Biochemist: Which surface of the target, a nucleolar protein NOP52 variant from Hypocreales, does this minibinder cover?

Target sequence: MAATALPFIRNLASSNSKLRTQSISTLESYLSTRQTLPRDEAQKLWTGLFYALWMSDRARAQQHLADRIASLAPPDAGLESWYASFWEVISRQWSSIDALRLDKFLLLVRRLLAAQVRWAVRSGEFGLVAGVLKC

Starting binder: SRRSAREYFRREREFIRGLRELFEAADRYRRSGYRDEEAEEEFIRVIDRFLDAFEEDDLADRVLERMAGFEGSPREFRRVIRAVMRRRRRRR

Folding the sequences together gives this model.
């Protein structure tokens, strides 16, 4: 079934933190079975997650949320698309990140880098992961 | 002086470029079956450059330690990384 009806995506960017948290949980479940993940779909999900972090304003909540977002992943067959889409979205958006928001997005980037290093090491697919890091 | 977000992300992009170079050299050495002297020498040189470029933080060291510490990594791969890191700790 095509993933054309993903209403939780809009709630990722909600100003209501409860709706954002519920949407992240729905996304976690959705990803857990996605052996293939189209790049356009992954980019929409990452755009939503970008704004979920953008909307978070408490320091403790920001760190927890960044860690939660960085832990989201499909099965290994989908990781290339998932991580490549992350870099595409963050690259597109980084000029909009001001000094007040810098630390939480740097934390997210560092956590995503760590996850990709772990993927490279456990899979041995260093060339594949190098290609994902090209952004 | 205060850094802009663009300048700060430039530093992260430099680290990512270093990681990419490291992983490409690792992949070439792995694909050679760990028997190509040229690929091994390039891997060693790239490890040295990566550590030199990011000497002031421990992120580069942590990456290499993770690569060398993974139980499933081939023995030759781990040997090369550990030899370079041990050599760099020595005073000469």
């Amino acid at each position: 079934m095509a993933a054309t009806a993903l209403p939780f995506i809009r709630n990722l960017a909600s100003s209501n933190s409860k709706l954002r948290t519920q949407s992240i949980s729905t996304l976690e479940s959705y990803l857990s079975t996605r052996q293939t993940l189209p790049r356009d779909e992954a980019q929409k999900l990452w755009t939503g997650l970008f704004y979920a972090l953008w909307m978070s304003d408490r320091a403790r909540a920001q760190q927890h949320l960044a860690d939660r977002i960085a832990s989201l992943a499909p099965p290994d067959a989908g990781l290339e698309s998932w991580y490549a889409s992350f870099w595409e979205v963050i690259s597109r958006q980084w000029s909009s990140i001001d000094a007040l928001r810098l630390d939480k997005f740097l934390l997210l980037v560092r956590r995503l880098l760590a996850a990709q290093v772990r993927w490279a090491v456990r899979s041995g697919e260093f060339g594949l992961v190098a290609g994902v890091l090209k952004c | 002086s205060r850094r802009s977000a663009r300048e700060y992300f430039r530093r992260e992009r430099e680290f990512i470029r270093g990681l990419r170079e490291l992983f490409e050299a690792a992949d070439r050495y792995r694909r050679s079956g760990y028997r190509d002297e040229e690929a091994e020498e390039e891997f060693i040189r790239v490890i040295d450059r990566f550590l030199d470029a990011f000497e002031e933080d421990d992120l580069a060291d942590r990456v290499l330690e993770r690569m060398a510490g993974f139980e499933g990594s081939p023995r030759e791969f781990r040997r090369v990384i550990r030899a370079v890191m041990r050599r760099r700790r020595r005073r000469r």

Structural biologist: A largely helical, hydrophobic face, running from target W87 to the end of the chain and dotted with basic residues. The binder's first helix lies along it, supported by the third and fourth. All structures and binding effects here are computed estimates, untested by experiment.

Biochemist: What does the first step, F9W in the binder, do?

Structural biologist: Predicted affinity increases, and this becomes the parent. On the first helix, F9 touches target W94, I97, L102 and L106, whereas W9 settles against S91 and W94, where its broader ring may fit better. Binder A5 also gains a backbone hydrogen bond to target W94, and binder D57 a salt bridge to R110.

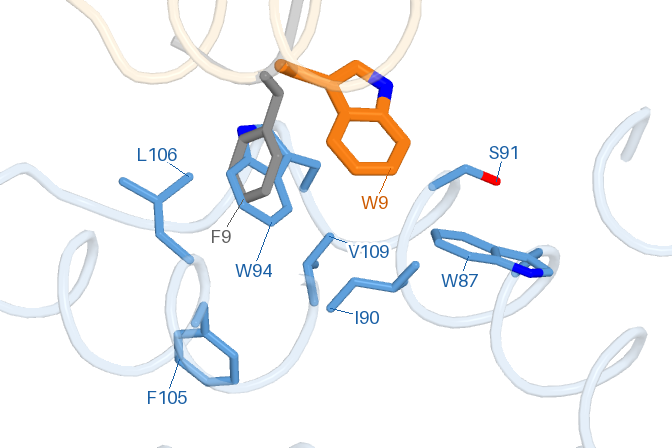
F9W near target S91 and W94, with the old side chain gray, the new one orange and target residues blue. These views use one predicted model apiece and draw its polar contacts as dashes; the discussion ignores those that don't recur across predictions.

Biochemist: And Y8R, next door?

Structural biologist: The predicted effect is neutral, so the parent stays. Arginine keeps tyrosine's contact with target L106 and trades L102 for a salt bridge to D103, apparently an even exchange.

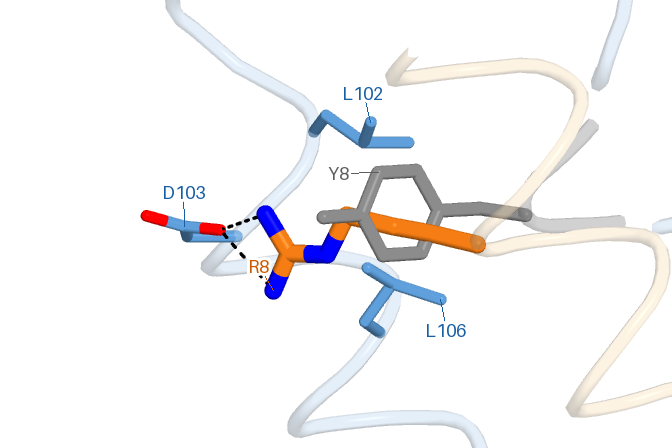
Y8R beside target L102, D103 and L106.

Biochemist: What about F15L, F23D and F70L together?

Structural biologist: That variant is far less likely to bind, by the model, and has no reliable placement on the target. In the parent, F15 meets target L113, F70 lies by V121, and F23 sits among V117, A120, F126, V129 and L133. Burying aspartate's charge there is a plausible cause, though the substitutions are not separated.

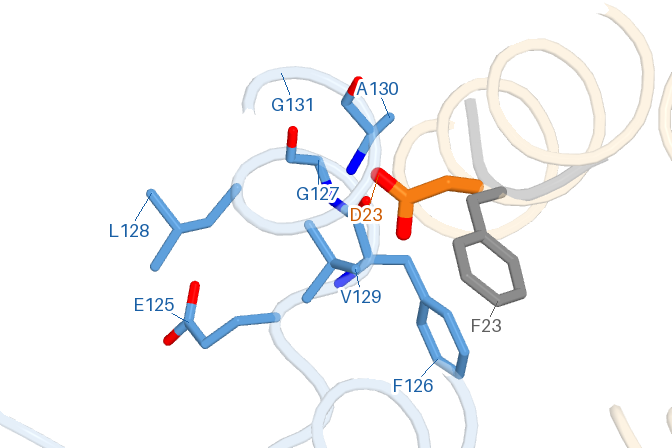
F23D, superimposed on the parent's pose, near target F126, V129 and A130.

Biochemist: How do A5F, F15E and I16T fare?

Structural biologist: Predicted affinity decreases sharply. F5 contacts target W94, S95 and L102, but E15 abandons L113 for a salt bridge with R110, and T16 loses W87 and L113, keeping only L133. Binder D57 and L59 also lose R110. Making the middle of the helix polar probably costs more than the new contacts repay.

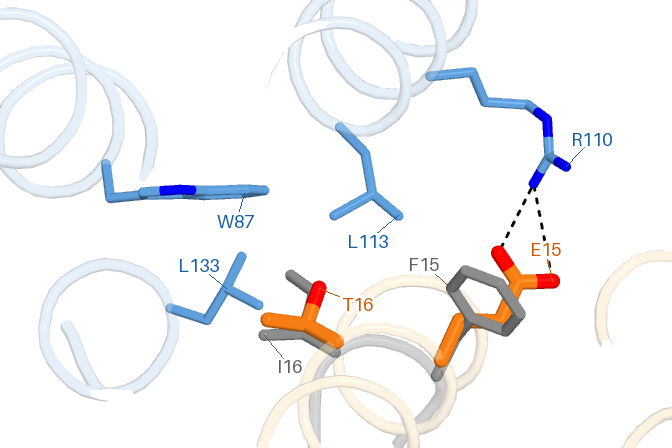
I16T and F15E with target W87, R110, L113 and L133.

Biochemist: Next come F23L, R30Q and R66I.

Structural biologist: This is expected to be a stronger binder, and all three carry forward into the new parent. L23 covers less than phenylalanine, touching target V129 and A130, while Q30 swaps a hydrogen bond to the G124 backbone for contact with F126. On the third helix, I66 adds target A114 to V117 and R118, and removes a positive charge beside R118. Relieving that repulsion may help, but no substitution earns the credit alone.

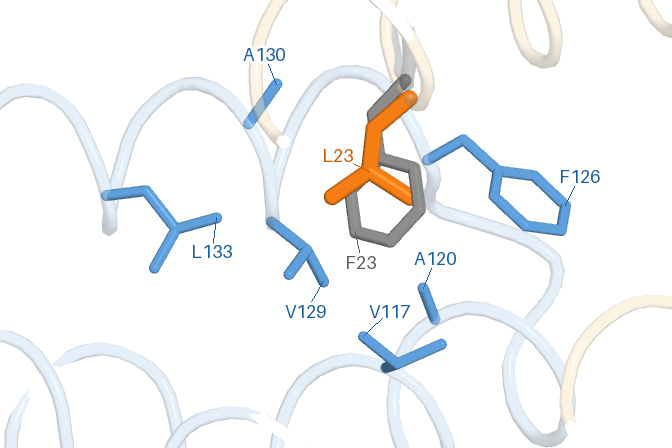
F23L among target V117, F126, V129 and A130.

Biochemist: From there, what of L23Y, D27S and D57N?

Structural biologist: The calculation strongly disfavors them. Y23 reaches more of the target, adding A120, F126 and L133, but S27 loses the hydrogen bond to the G127 backbone, and loop residue N57 reduces the R110 salt bridge to a hydrogen bond. Those losses, or burial of tyrosine's hydroxyl, could be responsible.

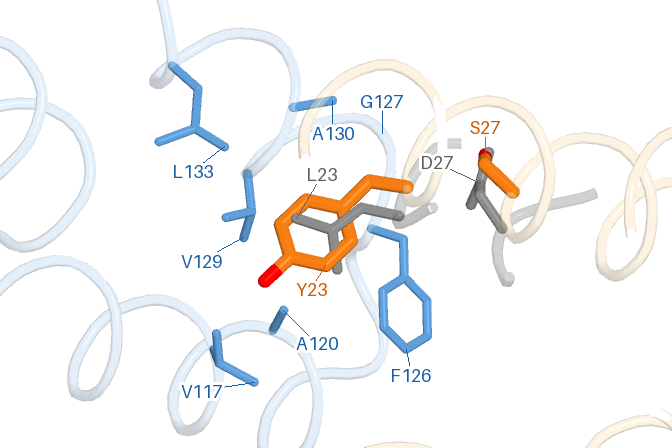
L23Y and D27S near target A120, F126, G127 and L133.

Biochemist: And E24R alone?

Structural biologist: Predicted affinity holds level, and the parent stands. Glutamate rests against target A130, whereas arginine only grazes it, suggesting a dispensable contact.

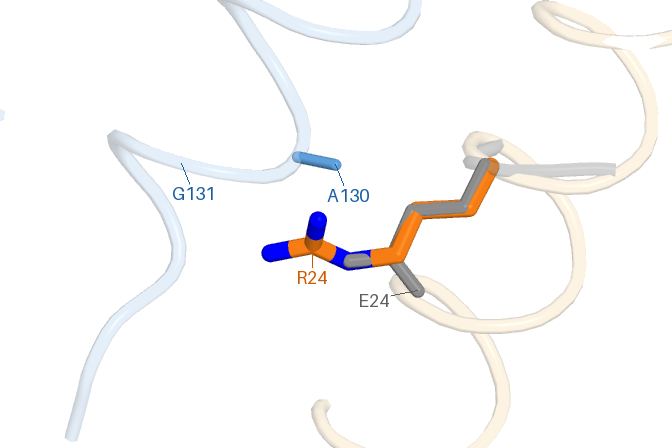
E24R beside target A130 and G131.

Biochemist: What happens with A5P, R20A and F77R?

Structural biologist: The calculation has no real preference, so none is kept. P5 retains the backbone bond to target W94 and adds D98 and L102. A20 still meets target A130 and K134, and R77, on the fourth helix, still meets F126, which may explain the tolerance.

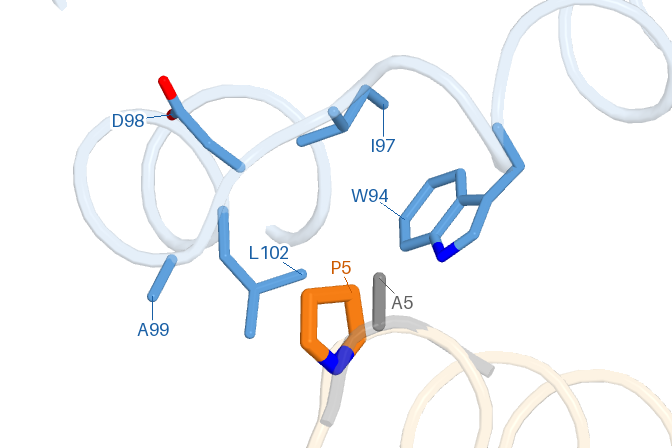
A5P near target W94, D98 and L102.

Biochemist: How about E12W, F15R and M67W?

Structural biologist: The predicted effect is negative. W12 lies against target V109 and R110 but forfeits the R110 salt bridge, while R15 and its neighbor I16 both lose target L113. W67 makes firmer contact than methionine with target V121 and F126, apparently without compensating.

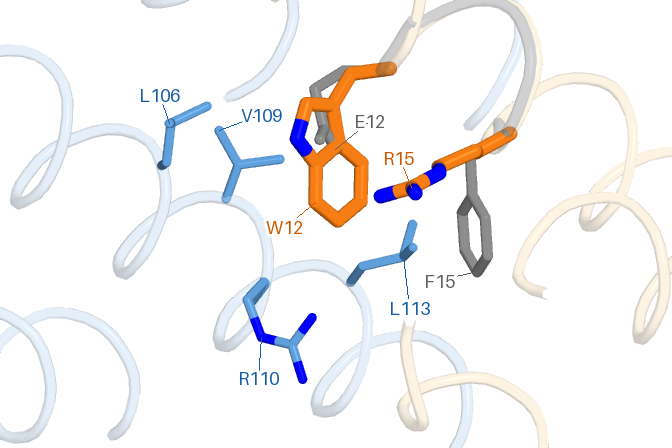
E12W and F15R with target L106, V109, R110 and L113.

Biochemist: And A5V, R13F and L59Q?

Structural biologist: Expected binding is much the same, leaving the parent in place. V5 trades the backbone bond to target W94 for contacts with A99 and L102, F13 picks up W94, and Q59 keeps R110 but loses L113. Gains and losses may cancel.

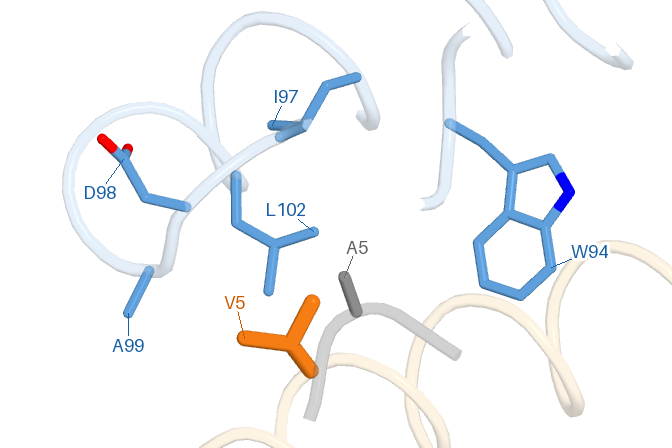
A5V near target W94, A99 and L102.

Biochemist: What does R6M do?

Structural biologist: Its predicted effect is negligible, and it is dropped. Arginine has no consistent partner here; methionine reaches target S95, a small polar residue that probably offers little hydrophobic surface.

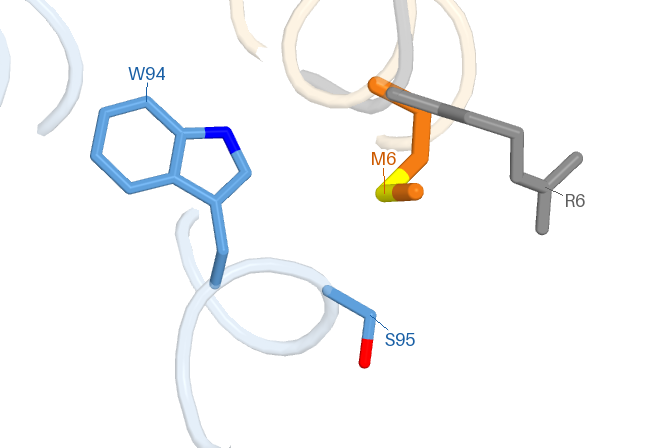
R6M beside target W94 and S95.

Biochemist: The next step combines W9F, L23F and I66R.

Structural biologist: That is expected to be a weaker binder. All three restore starting residues. In the current parent, W9 spans target W87, I90, S91 and W94, whereas F9 meets only W94 and V109. F23 regains its wider contacts, but R66 loses target A114 and V117 and again puts a positive charge near R118.

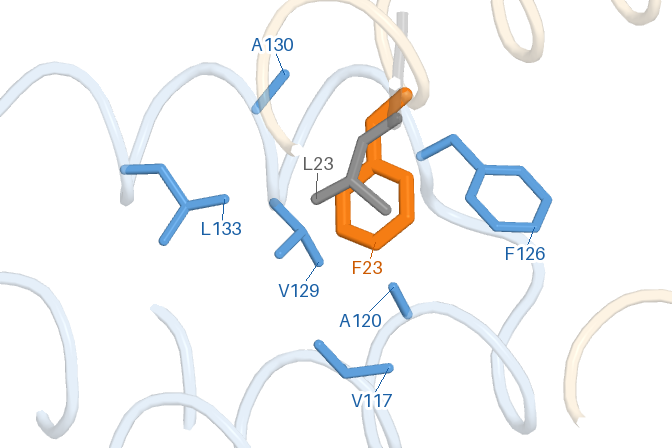
L23F among target V117, A120, F126, V129 and L133.

Biochemist: What if L23F comes with R2E and E71K?

Structural biologist: Predicted affinity is essentially unchanged, so the parent remains. Binder positions 2 and 71 hardly engage the target before or after. F23 again spreads from target V117 to L133, while binder D27 loses its bond to G127. Leucine and phenylalanine thus seem comparable, pointing to positions 9 and 66 for the previous decline.

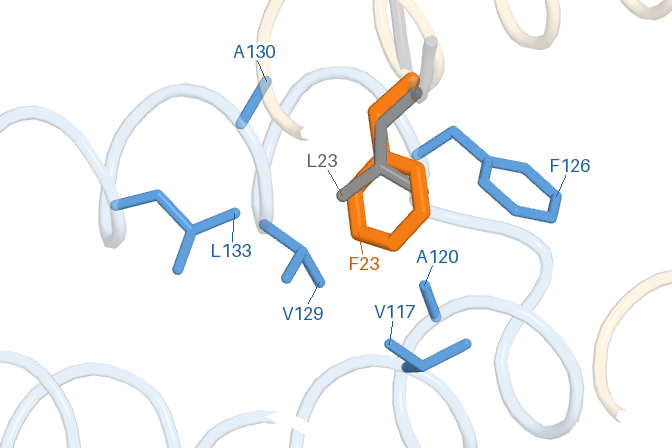
L23F with target V117, F126, A130 and L133.

Biochemist: And E24S?

Structural biologist: It is about as likely to bind, by the model, and is not adopted. Like arginine, serine loosens the contact with target A130, reinforcing the inference that this position matters little.

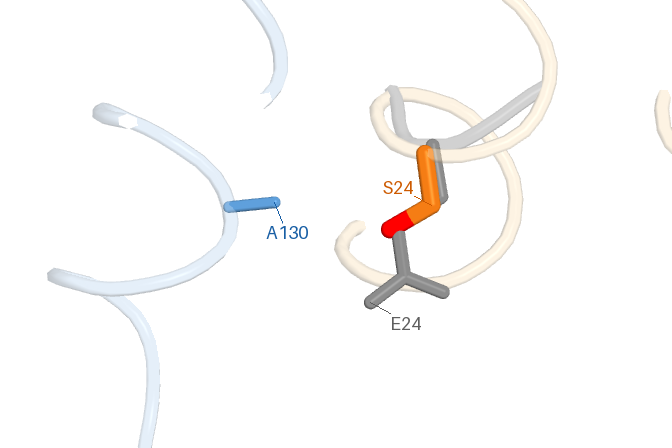
E24S beside target A130.

Biochemist: What follows from R2H, E12K and R62E?

Structural biologist: The computed effect is neutral, and the parent is retained. H2 has no lasting contact. Binder positions 12 and 57 lose their salt bridges to target R110, but E62 replaces a like charge near R118 with bridges to both R110 and R118. The charge pairing seems simply to relocate.

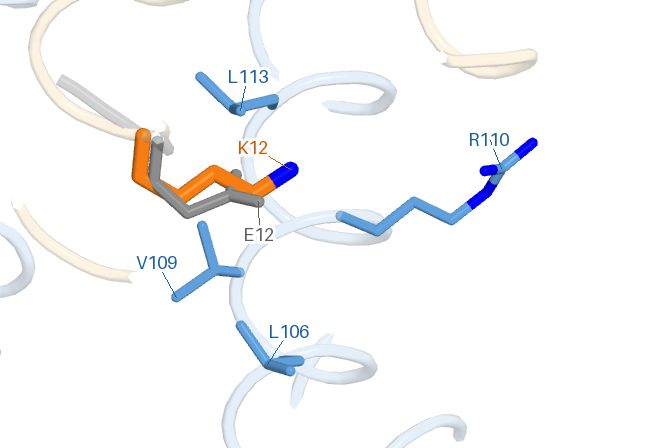
E12K near target L106, V109 and R110.

Biochemist: And W9Y, L59A and I66Y?

Structural biologist: Predicted affinity decreases. Y9 keeps target S91 and W94 but misses W87 and I90. A59 loses target L113 and scarcely reaches R110, while Y66 shifts from A114 and V117 toward V121. Hydrophobic coverage thins at three places, any of which might contribute.

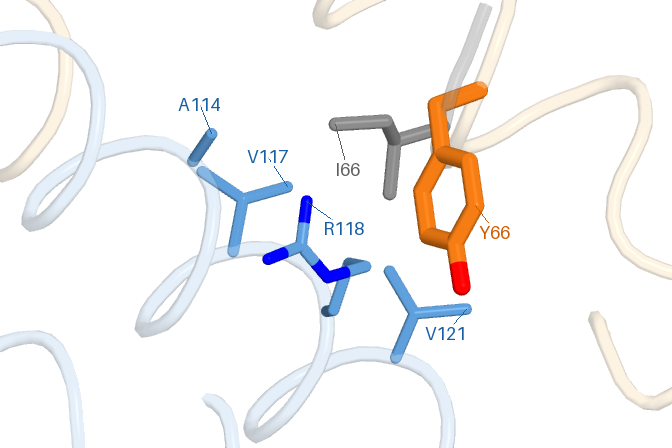
I66Y with target A114, V117, R118 and V121.

Biochemist: Which design comes out best overall?

Structural biologist: The parent carrying F9W, F23L, R30Q and R66I. It is expected to be a far stronger binder than the starting design, and its interface is confidently modeled.

Final binder: SRRSAREYWRREREFIRGLRELLEAADRYQRSGYRDEEAEEEFIRVIDRFLDAFEEDDLADRVLEIMAGFEGSPREFRRVIRAVMRRRRRRR

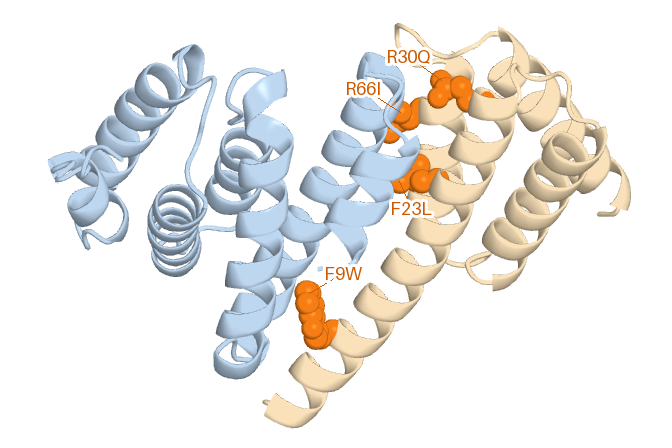
The final complex, with the target pale blue, the binder pale orange and the substituted side chains as orange spheres.

Biochemist: So what does this target want from a binder?

Structural biologist: The predictions favor a hydrophobic stripe along the first helix: tryptophan at 9 against target W87, I90 and W94, nonpolar F15, I16 and L19 over L113, V117 and L133, and leucine or phenylalanine at 23. On the third helix, they favor isoleucine at 66 against target A114 and V117. Around that core, target R110 appears to want an acidic partner, from binder 12 and 57 or from 62, while binder D27, Q30 and F77 surround target F126.

Binder positions 6, 8 and 24 tolerate the substitutions tried. The things to avoid, inferred from combined substitutions, are charge at 15 or 23, a polar residue at 16, smaller rings at 9, and arginine at 66 facing the target's R118.